Recognition of an HMA domain by a designed minibinder

The target is an HMA domain-containing protein from fabids, possibly represented by just one domain: MKQKIVLGVQMNCQKCRRKALEVVAETDGVSFLGLEGENKEKVVVIGDGVDAAKLACRLRKKVGHTAIISVAPTDN

The starting design is a 69-residue minibinder: GNKIFEMEKKGFVVFIFEAEEGGKPYWMAFKAKSREKAEEIIEKVEKVADKLTYEELEEFIIEILDKIN

Here is the predicted structure of the unmutated complex.
């Protein structure tokens, strides 16, 4: 089952955004990633079998302050 | 405007593009099994991107990935 994870990530620079993309893209199960704006802190992740807590932890270590906003199935 | 970035990592292809909705920029990316599959997805996305909201485009891409990738 595919799930949509929304994370708030503090990204204050271009390096941080690129690092966030790298971390998410390397995560098993991820097929889609969306970022909103240059200083926007929302990261949308869609995939199957993605560990949201582990992903948030990795983002905290490598990018910046991270909170899980929501985790839900991708169905309407 | 729209801007497309292509990245290749760890035996898969990641395509990243920038778009704008209501004056607010956003970035989308997807993983594909091959460059050929990614190009197919990009062609379909480019045909509809101007017509869809962020959430509609997100759903469109995910459905294509399930079918092609």
């Amino acid at each position: 089952m595919k799930q949509k994870i929304v994370l708030g990530v503090q990204m204050n620079c271009q390096k941080c955004r690129r690092k966030a993309l790298e971390v998410v893209a390397e995560t098993d199960g991820v097929s889609f990633l969306g970022l909103e704006g240059e200083n926007k802190e929302k990261v949308v992740v869609i995939g199957d079998g993605v560990d949201a807590a582990k992903l948030a932890c990795r983002l905290r270590k490598k990018v910046g302050h991270t909170a899980i906003i929501s985790v839900a199935p991708t169905d309407n | 405007g729209n801007k497309i970035f292509e990245m290749e990592k760890k035996g898969f292809v990641v395509f990243i593009f920038e778009a704008e909705e209501g004056g607010k920029p956003y970035w989308m990316a997807f993983k594909a099994k091959s460059r050929e599959k990614a190009e197919e997805i990009i062609e379909k996305v480019e045909k509809v991107a101007d017509k869809l909201t962020y959430e509609e485009l997100e759903e469109f891409i995910i459905e294509i990935l399930d079918k092609i990738n």

All structures and effects described here come from computation, not from experiment.

The binder's third strand pairs with a target strand, its Trp27, Ala29 and Lys31 making backbone hydrogen bonds to target Leu35, Leu33 and Ser31. On one side, binder Ile16 rests against Leu21 of a target helix. On the other, the binder's second helix covers target Phe32 and Ile46 and forms salt bridges to target Lys2 and Lys4. Each step mutates the incumbent, the best binder design so far.

Step 1. A29V+D66E alters Ala29, which lies against target Leu33, and Asp66, which pairs with target Lys2. Predicted binding is far worse than the incumbent's, and no reliable pose emerges. A branched valine may crowd the paired strands, although the longer acid could also contribute.

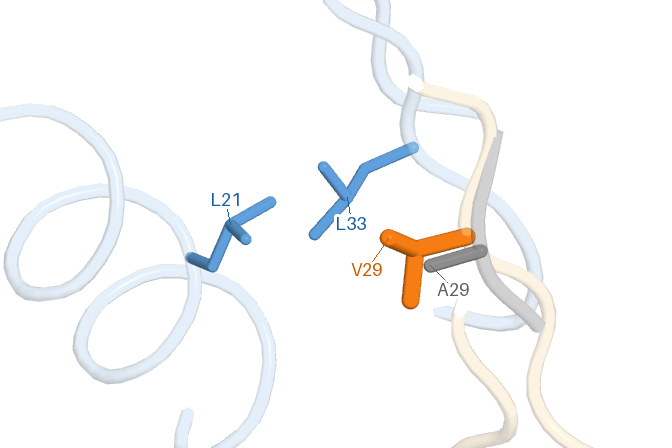
A29V beside target Leu21 and Leu33, with the old side chain gray, the new one orange and target residues blue. Only one of the repeated predictions is pictured each time, with dashes for its possible hydrogen bonds; the text follows the consensus of the predictions, so the two can differ.

Step 2. K9N+F30S replaces Lys9, which has no lasting target contact, and Phe30, which grazes target Ser31 and Phe32. According to the model, the pair likely diminishes binding. The binder cannot be placed with confidence. Since neither original residue offers much contact, the loss may reflect a role for Phe30 in supporting the binder's fold.

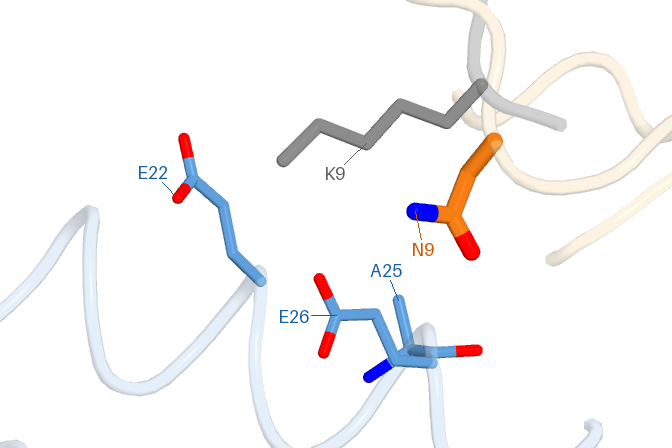
K9N with target Glu22, Ala25 and Glu26.

Step 3. A29F+I61W puts aromatic rings in place of Ala29, next to target Leu33, and Ile61, next to target Phe32. Carrying both, the design is expected to be a far weaker binder than the incumbent. Its pose is uncertain, plausibly because one or both rings need more room than the interface allows.

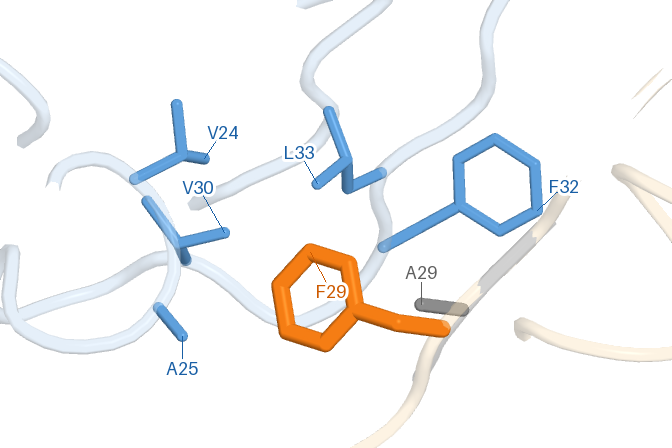
A29F among target Val24, Ala25, Val30, Phe32 and Leu33.

Step 4. P25H+A29M changes Pro25 and Ala29, whose backbones bond to target Gly37 and Leu33, respectively. Computed binding is worse than the incumbent's, with no dependable pose. Methionine is flexible but may still be too large here; its effect cannot be separated from that of the histidine.

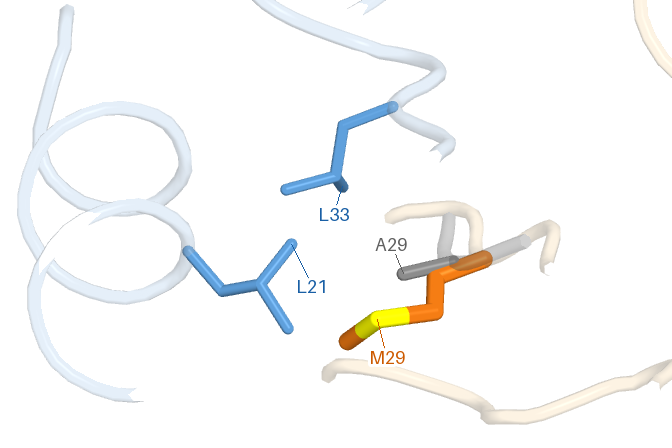
A29M near target Leu21 and Leu33.

Step 5. V14E+L65F replaces Val14, which brushes target Ala25, and Leu65, which rests on target Ser31. The model indicates that binding likely falls sharply. No trustworthy arrangement remains to inspect, but partly burying a charge beside the target helix could be costly, as could the added bulk of phenylalanine.

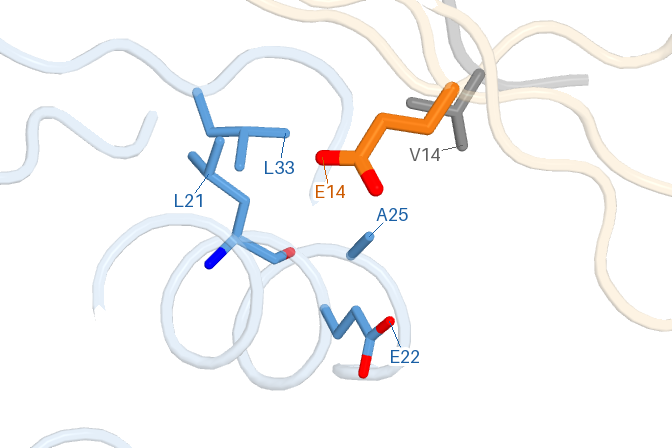
V14E with target Leu21, Glu22, Ala25 and Leu33.

Step 6. E58D+D66G shortens Glu58, which pairs with target Lys4 and touches target Phe32 and Ile46, and removes the acid facing target Lys2. So mutated, the design is predicted to bind about as well as the incumbent, which stays. Binder Asp58 keeps its salt bridge but nears the like charge of target Glu36, and Gly66 has no stable contact. New packing of binder Phe12 against target Ala25, Val30 and Ser31 may offset the losses.

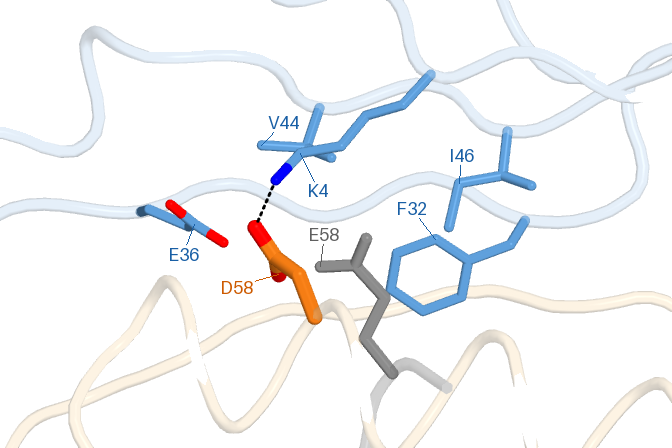
E58D among target Lys4, Phe32, Glu36, Val44 and Ile46.

Step 7. I42M+I62V changes Ile42, which has no persistent target contact, and Ile62, which touches target Lys2, Phe32 and Ile46. Modelled binding is better than the incumbent's, and both mutations are carried forward. Binder Val62 retains the two hydrophobic partners but leaves the lysine, while Met42 stays off the interface. These contacts do not explain the gain.

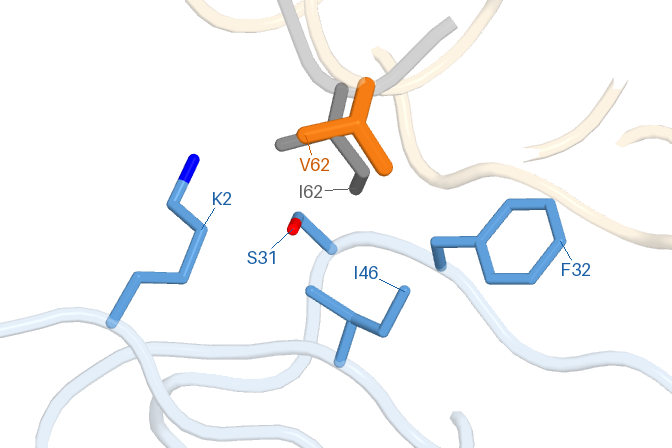
I62V with target Lys2, Ser31, Phe32 and Ile46.

Step 8. M7Y+Y54K replaces Met7, which lies on target Leu21 and Glu22, and Tyr54, which lies on target Glu36. By the model's account, the pair likely weakens binding. Binder Tyr7 keeps only the glutamate contact, Lys54 scarcely reaches its partner, and binder Lys10 loses a salt bridge to target Asp28. This thinner contact may outweigh a new one between binder Phe12 and target Glu26.

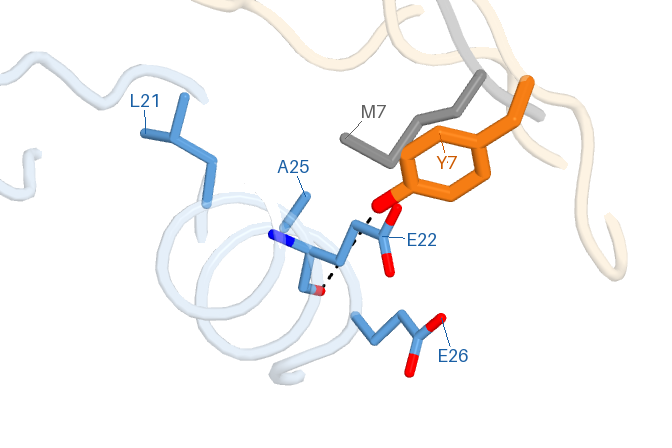
M7Y beside target Leu21, Glu22, Ala25 and Glu26.

Step 9. M7Y+W27I combines the same change at Met7 with one at Trp27, which spans target Gln14, Arg17, Leu21 and Leu35. With these mutations, the design is expected to bind much like the incumbent, which is retained. Binder Ile27 keeps the backbone bond and touches target Leu21, Leu35 and Lys40, suggesting that a smaller hydrophobic residue can serve. The losses around binder Tyr7 and Lys10 recur, so they need not be decisive.

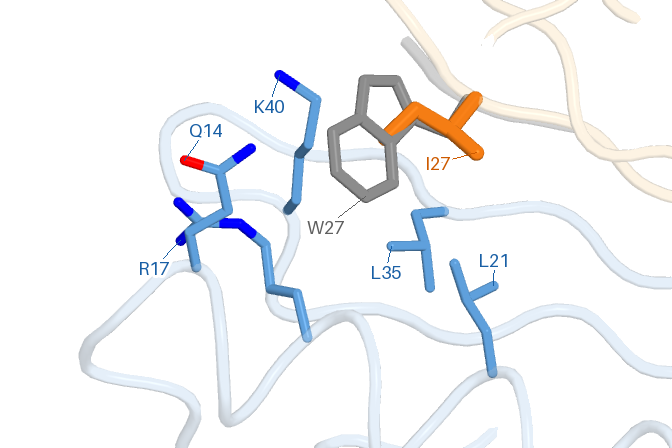
W27I among target Gln14, Arg17, Leu21, Leu35 and Lys40.

Step 10. A29Y+K31N changes Ala29, against target Leu33, and Lys31, whose side chain touches target Val30 and hydrogen-bonds to the backbone of target Ala25 and Thr27. Predicted binding falls far below the incumbent's, and the pose is unresolved. Crowding at binder position 29 would fit all four larger residues tried there, though none is tested alone.

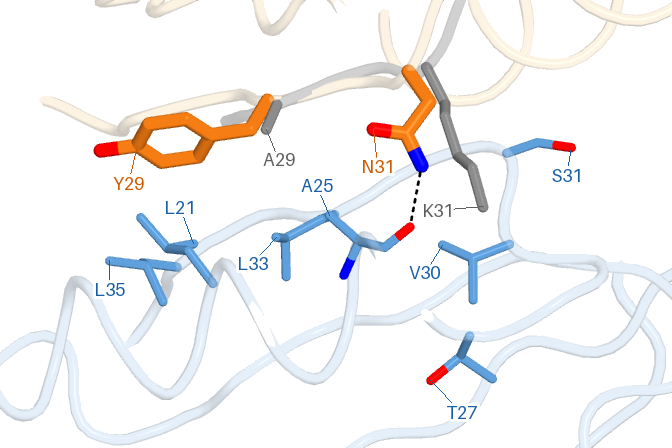
K31N and A29Y with target Ala25, Thr27, Val30, Ser31 and Leu33.

Step 11. F5Q+Y26W replaces Phe5, which covers target Arg18 and Leu21, and Tyr26, which skims target Leu35, Glu36 and Lys40. The model suggests that binding likely declines. Binder Gln5 hydrogen-bonds to the arginine but gives up the packing, and Trp26 only grazes target Leu35. An exposed hydrogen bond may be a poor exchange for hydrophobic cover.

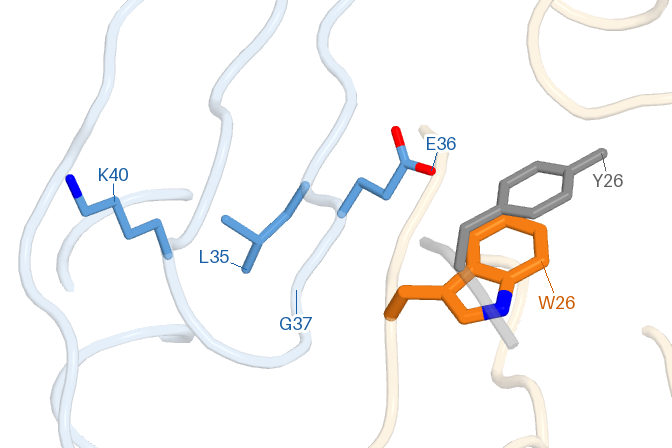
Y26W near target Leu35, Glu36, Gly37 and Lys40.

Step 12. Y26F+K31S removes the hydroxyl of the lightly engaged Tyr26 and shortens Lys31, which reaches the backbone of target Ala25 and Thr27. Bearing these changes, the design is predicted to be a weaker binder than the incumbent. Binder Ser31 preserves the strand pairing but lacks those side-chain bonds. Lysine's reach to the end of the target helix probably matters, though the missing hydroxyl may count too.

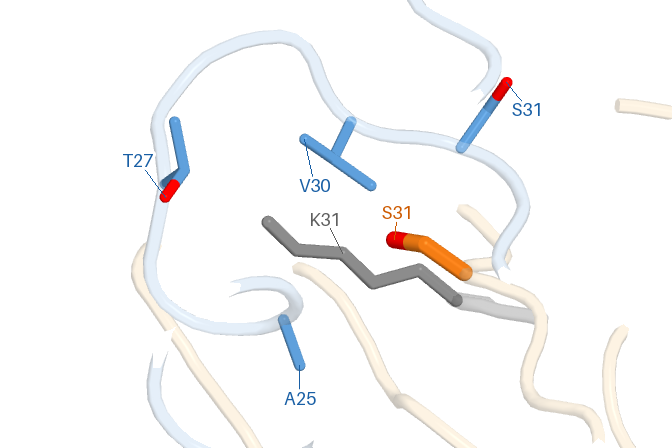
K31S with target Ala25, Thr27, Val30 and Ser31.

Step 13. I16A+P25S changes Ile16, which rests on target Leu21, and Pro25, which in this incumbent just brushes target Lys40. Computed binding exceeds the incumbent's, and this design takes its place. Binder Ser25 hydrogen-bonds to the lysine, and binder Tyr54 gains a hydrogen bond to target Glu36. These polar links may more than repay the packing that the small Ala16 gives up.

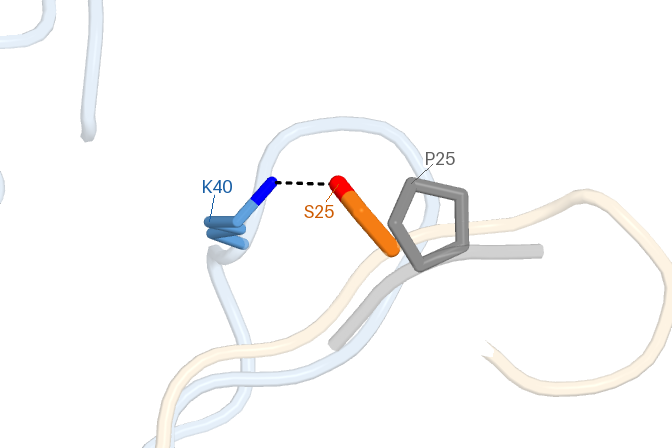
P25S beside target Lys40.

Step 14. Y54K+E59S replaces Tyr54, now both packed against and hydrogen-bonded to target Glu36, and Glu59, which has no regular target partner. In the model, the pair likely enhances binding, and it is carried forward. Binder Lys54 lies along the glutamate and forms a salt bridge, while Ser59 stays unengaged. Charge pairing is a plausible cause. The same lysine forms no such bridge in step 8, so its value seems to depend on the accompanying mutations.

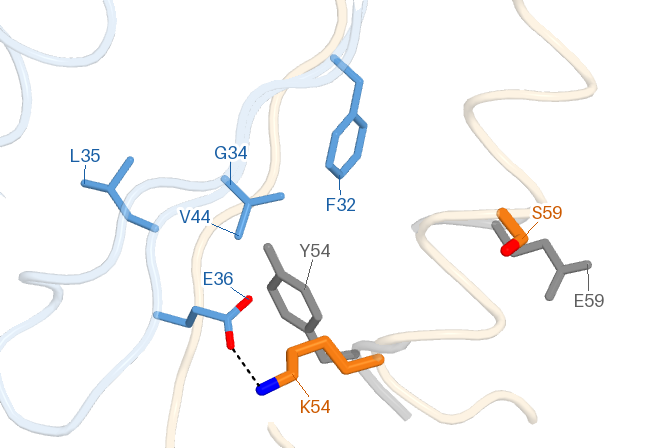
Y54K and E59S with target Phe32, Gly34, Leu35, Glu36 and Val44.

Step 15. Y26G+M28I changes Tyr26, now resting on target Glu36, and Met28, which meets target Phe32. Carrying the pair, the design is expected to bind far more weakly than the incumbent. Binder Ile28 still meets the ring, but Gly26 offers almost no contact, and binder Ser25 loses its bond to target Lys40. Glycine may also loosen the pairing strand.

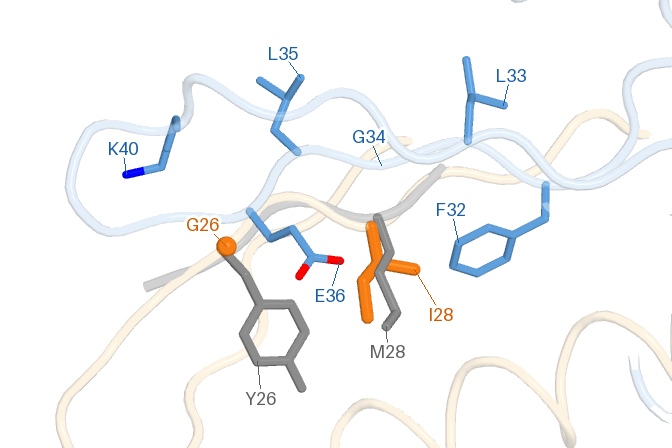
M28I and Y26G along target Phe32 to Glu36, with target Lys40.

Step 16. F5D+W27R puts charges in place of Phe5, on target Arg18, Leu21 and Glu22, and Trp27, on target Arg17, Leu21, Leu35 and Lys40. The model points to a likely steep loss of binding. Binder Asp5 forms a salt bridge with target Arg18, and binder Arg27 holds only target Leu35. The new bridge apparently cannot replace the hydrophobic cover over target Leu21.

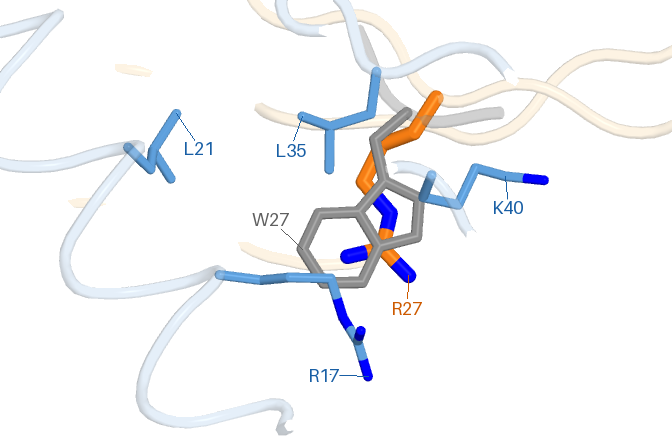
W27R among target Arg17, Leu21, Leu35 and Lys40.

Step 17. M28K+I61L changes Met28 and Ile61, both in contact with target Phe32. Modelled binding is far poorer than the incumbent's. Both new residues still touch the ring, and binder Lys28 adds a salt bridge to target Glu36, so the contacts explain little. Burying a charge beside the ring may be costly, as may the new proximity of binder Glu58 to target Glu36.

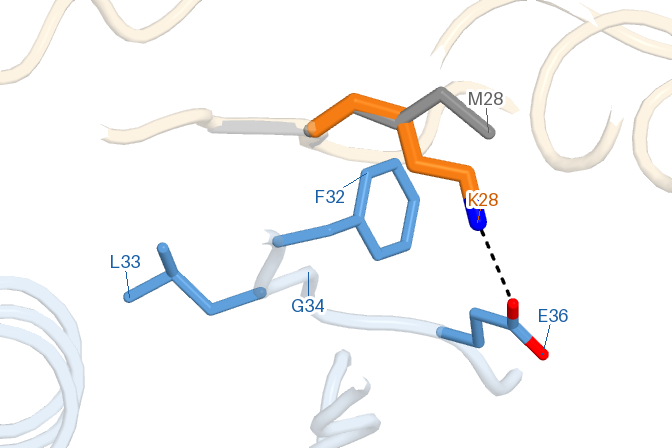
M28K with target Phe32, Leu33, Gly34 and Glu36.

Step 18. I4N+F30H replaces Ile4, which grazes target Arg18, and Phe30, which skims target Ser31 and Phe32. From the model's standpoint, the pair likely diminishes binding greatly, and no convincing pose is found. As in step 2, polar replacements for hydrophobic strand residues may unsettle the binder's own structure.

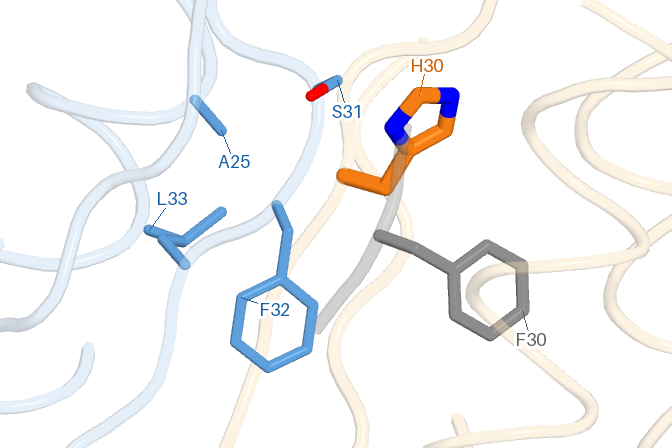
F30H near target Ala25, Ser31, Phe32 and Leu33.

The best design is the incumbent from step 14, carrying I16A+P25S+I42M+Y54K+E59S+I62V. Its interface is modelled with confidence, and its predicted binding is far better than that of the starting design.

Its sequence is: GNKIFEMEKKGFVVFAFEAEEGGKSYWMAFKAKSREKAEEIMEKVEKVADKLTKEELESFIVEILDKIN

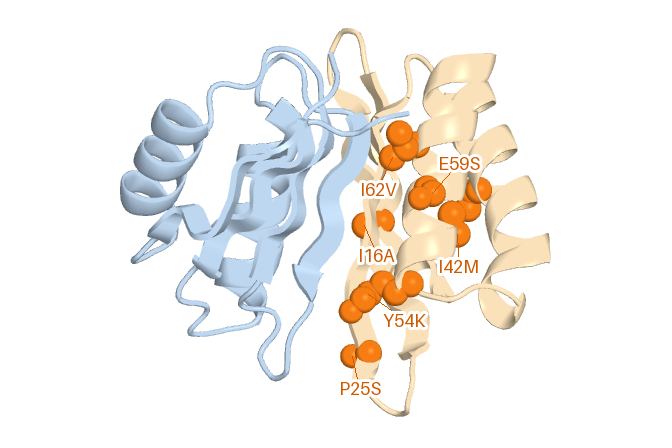
The final complex, with the target pale blue, the binder pale orange and side chains that differ from the start as orange spheres.

For this target, the predictions favor a binder strand that pairs through positions 27, 29 and 31 with target Leu35, Leu33 and Ser31. They prefer a hydrophobic residue at 27, a small alanine at 29 and a long lysine at 31. Hydrophobic cover flanks the strand, with binder Phe5 and Trp27 over target Leu21, and binder Met28, Ile61 and Val62 around target Phe32. Polar partners complete the interface: binder Ser25, Lys54, Glu58 and Lys9 meet target Lys40, Glu36, Lys4 and Glu26, respectively. The bridge from binder Asp66 appears dispensable.

The predictions disfavor bulk at binder position 29, polar or charged replacements at 5, 14, 28 and 30, arginine at 27, and the loss of Tyr26. Because every step changes two residues, each of these preferences remains an inference from paired mutations.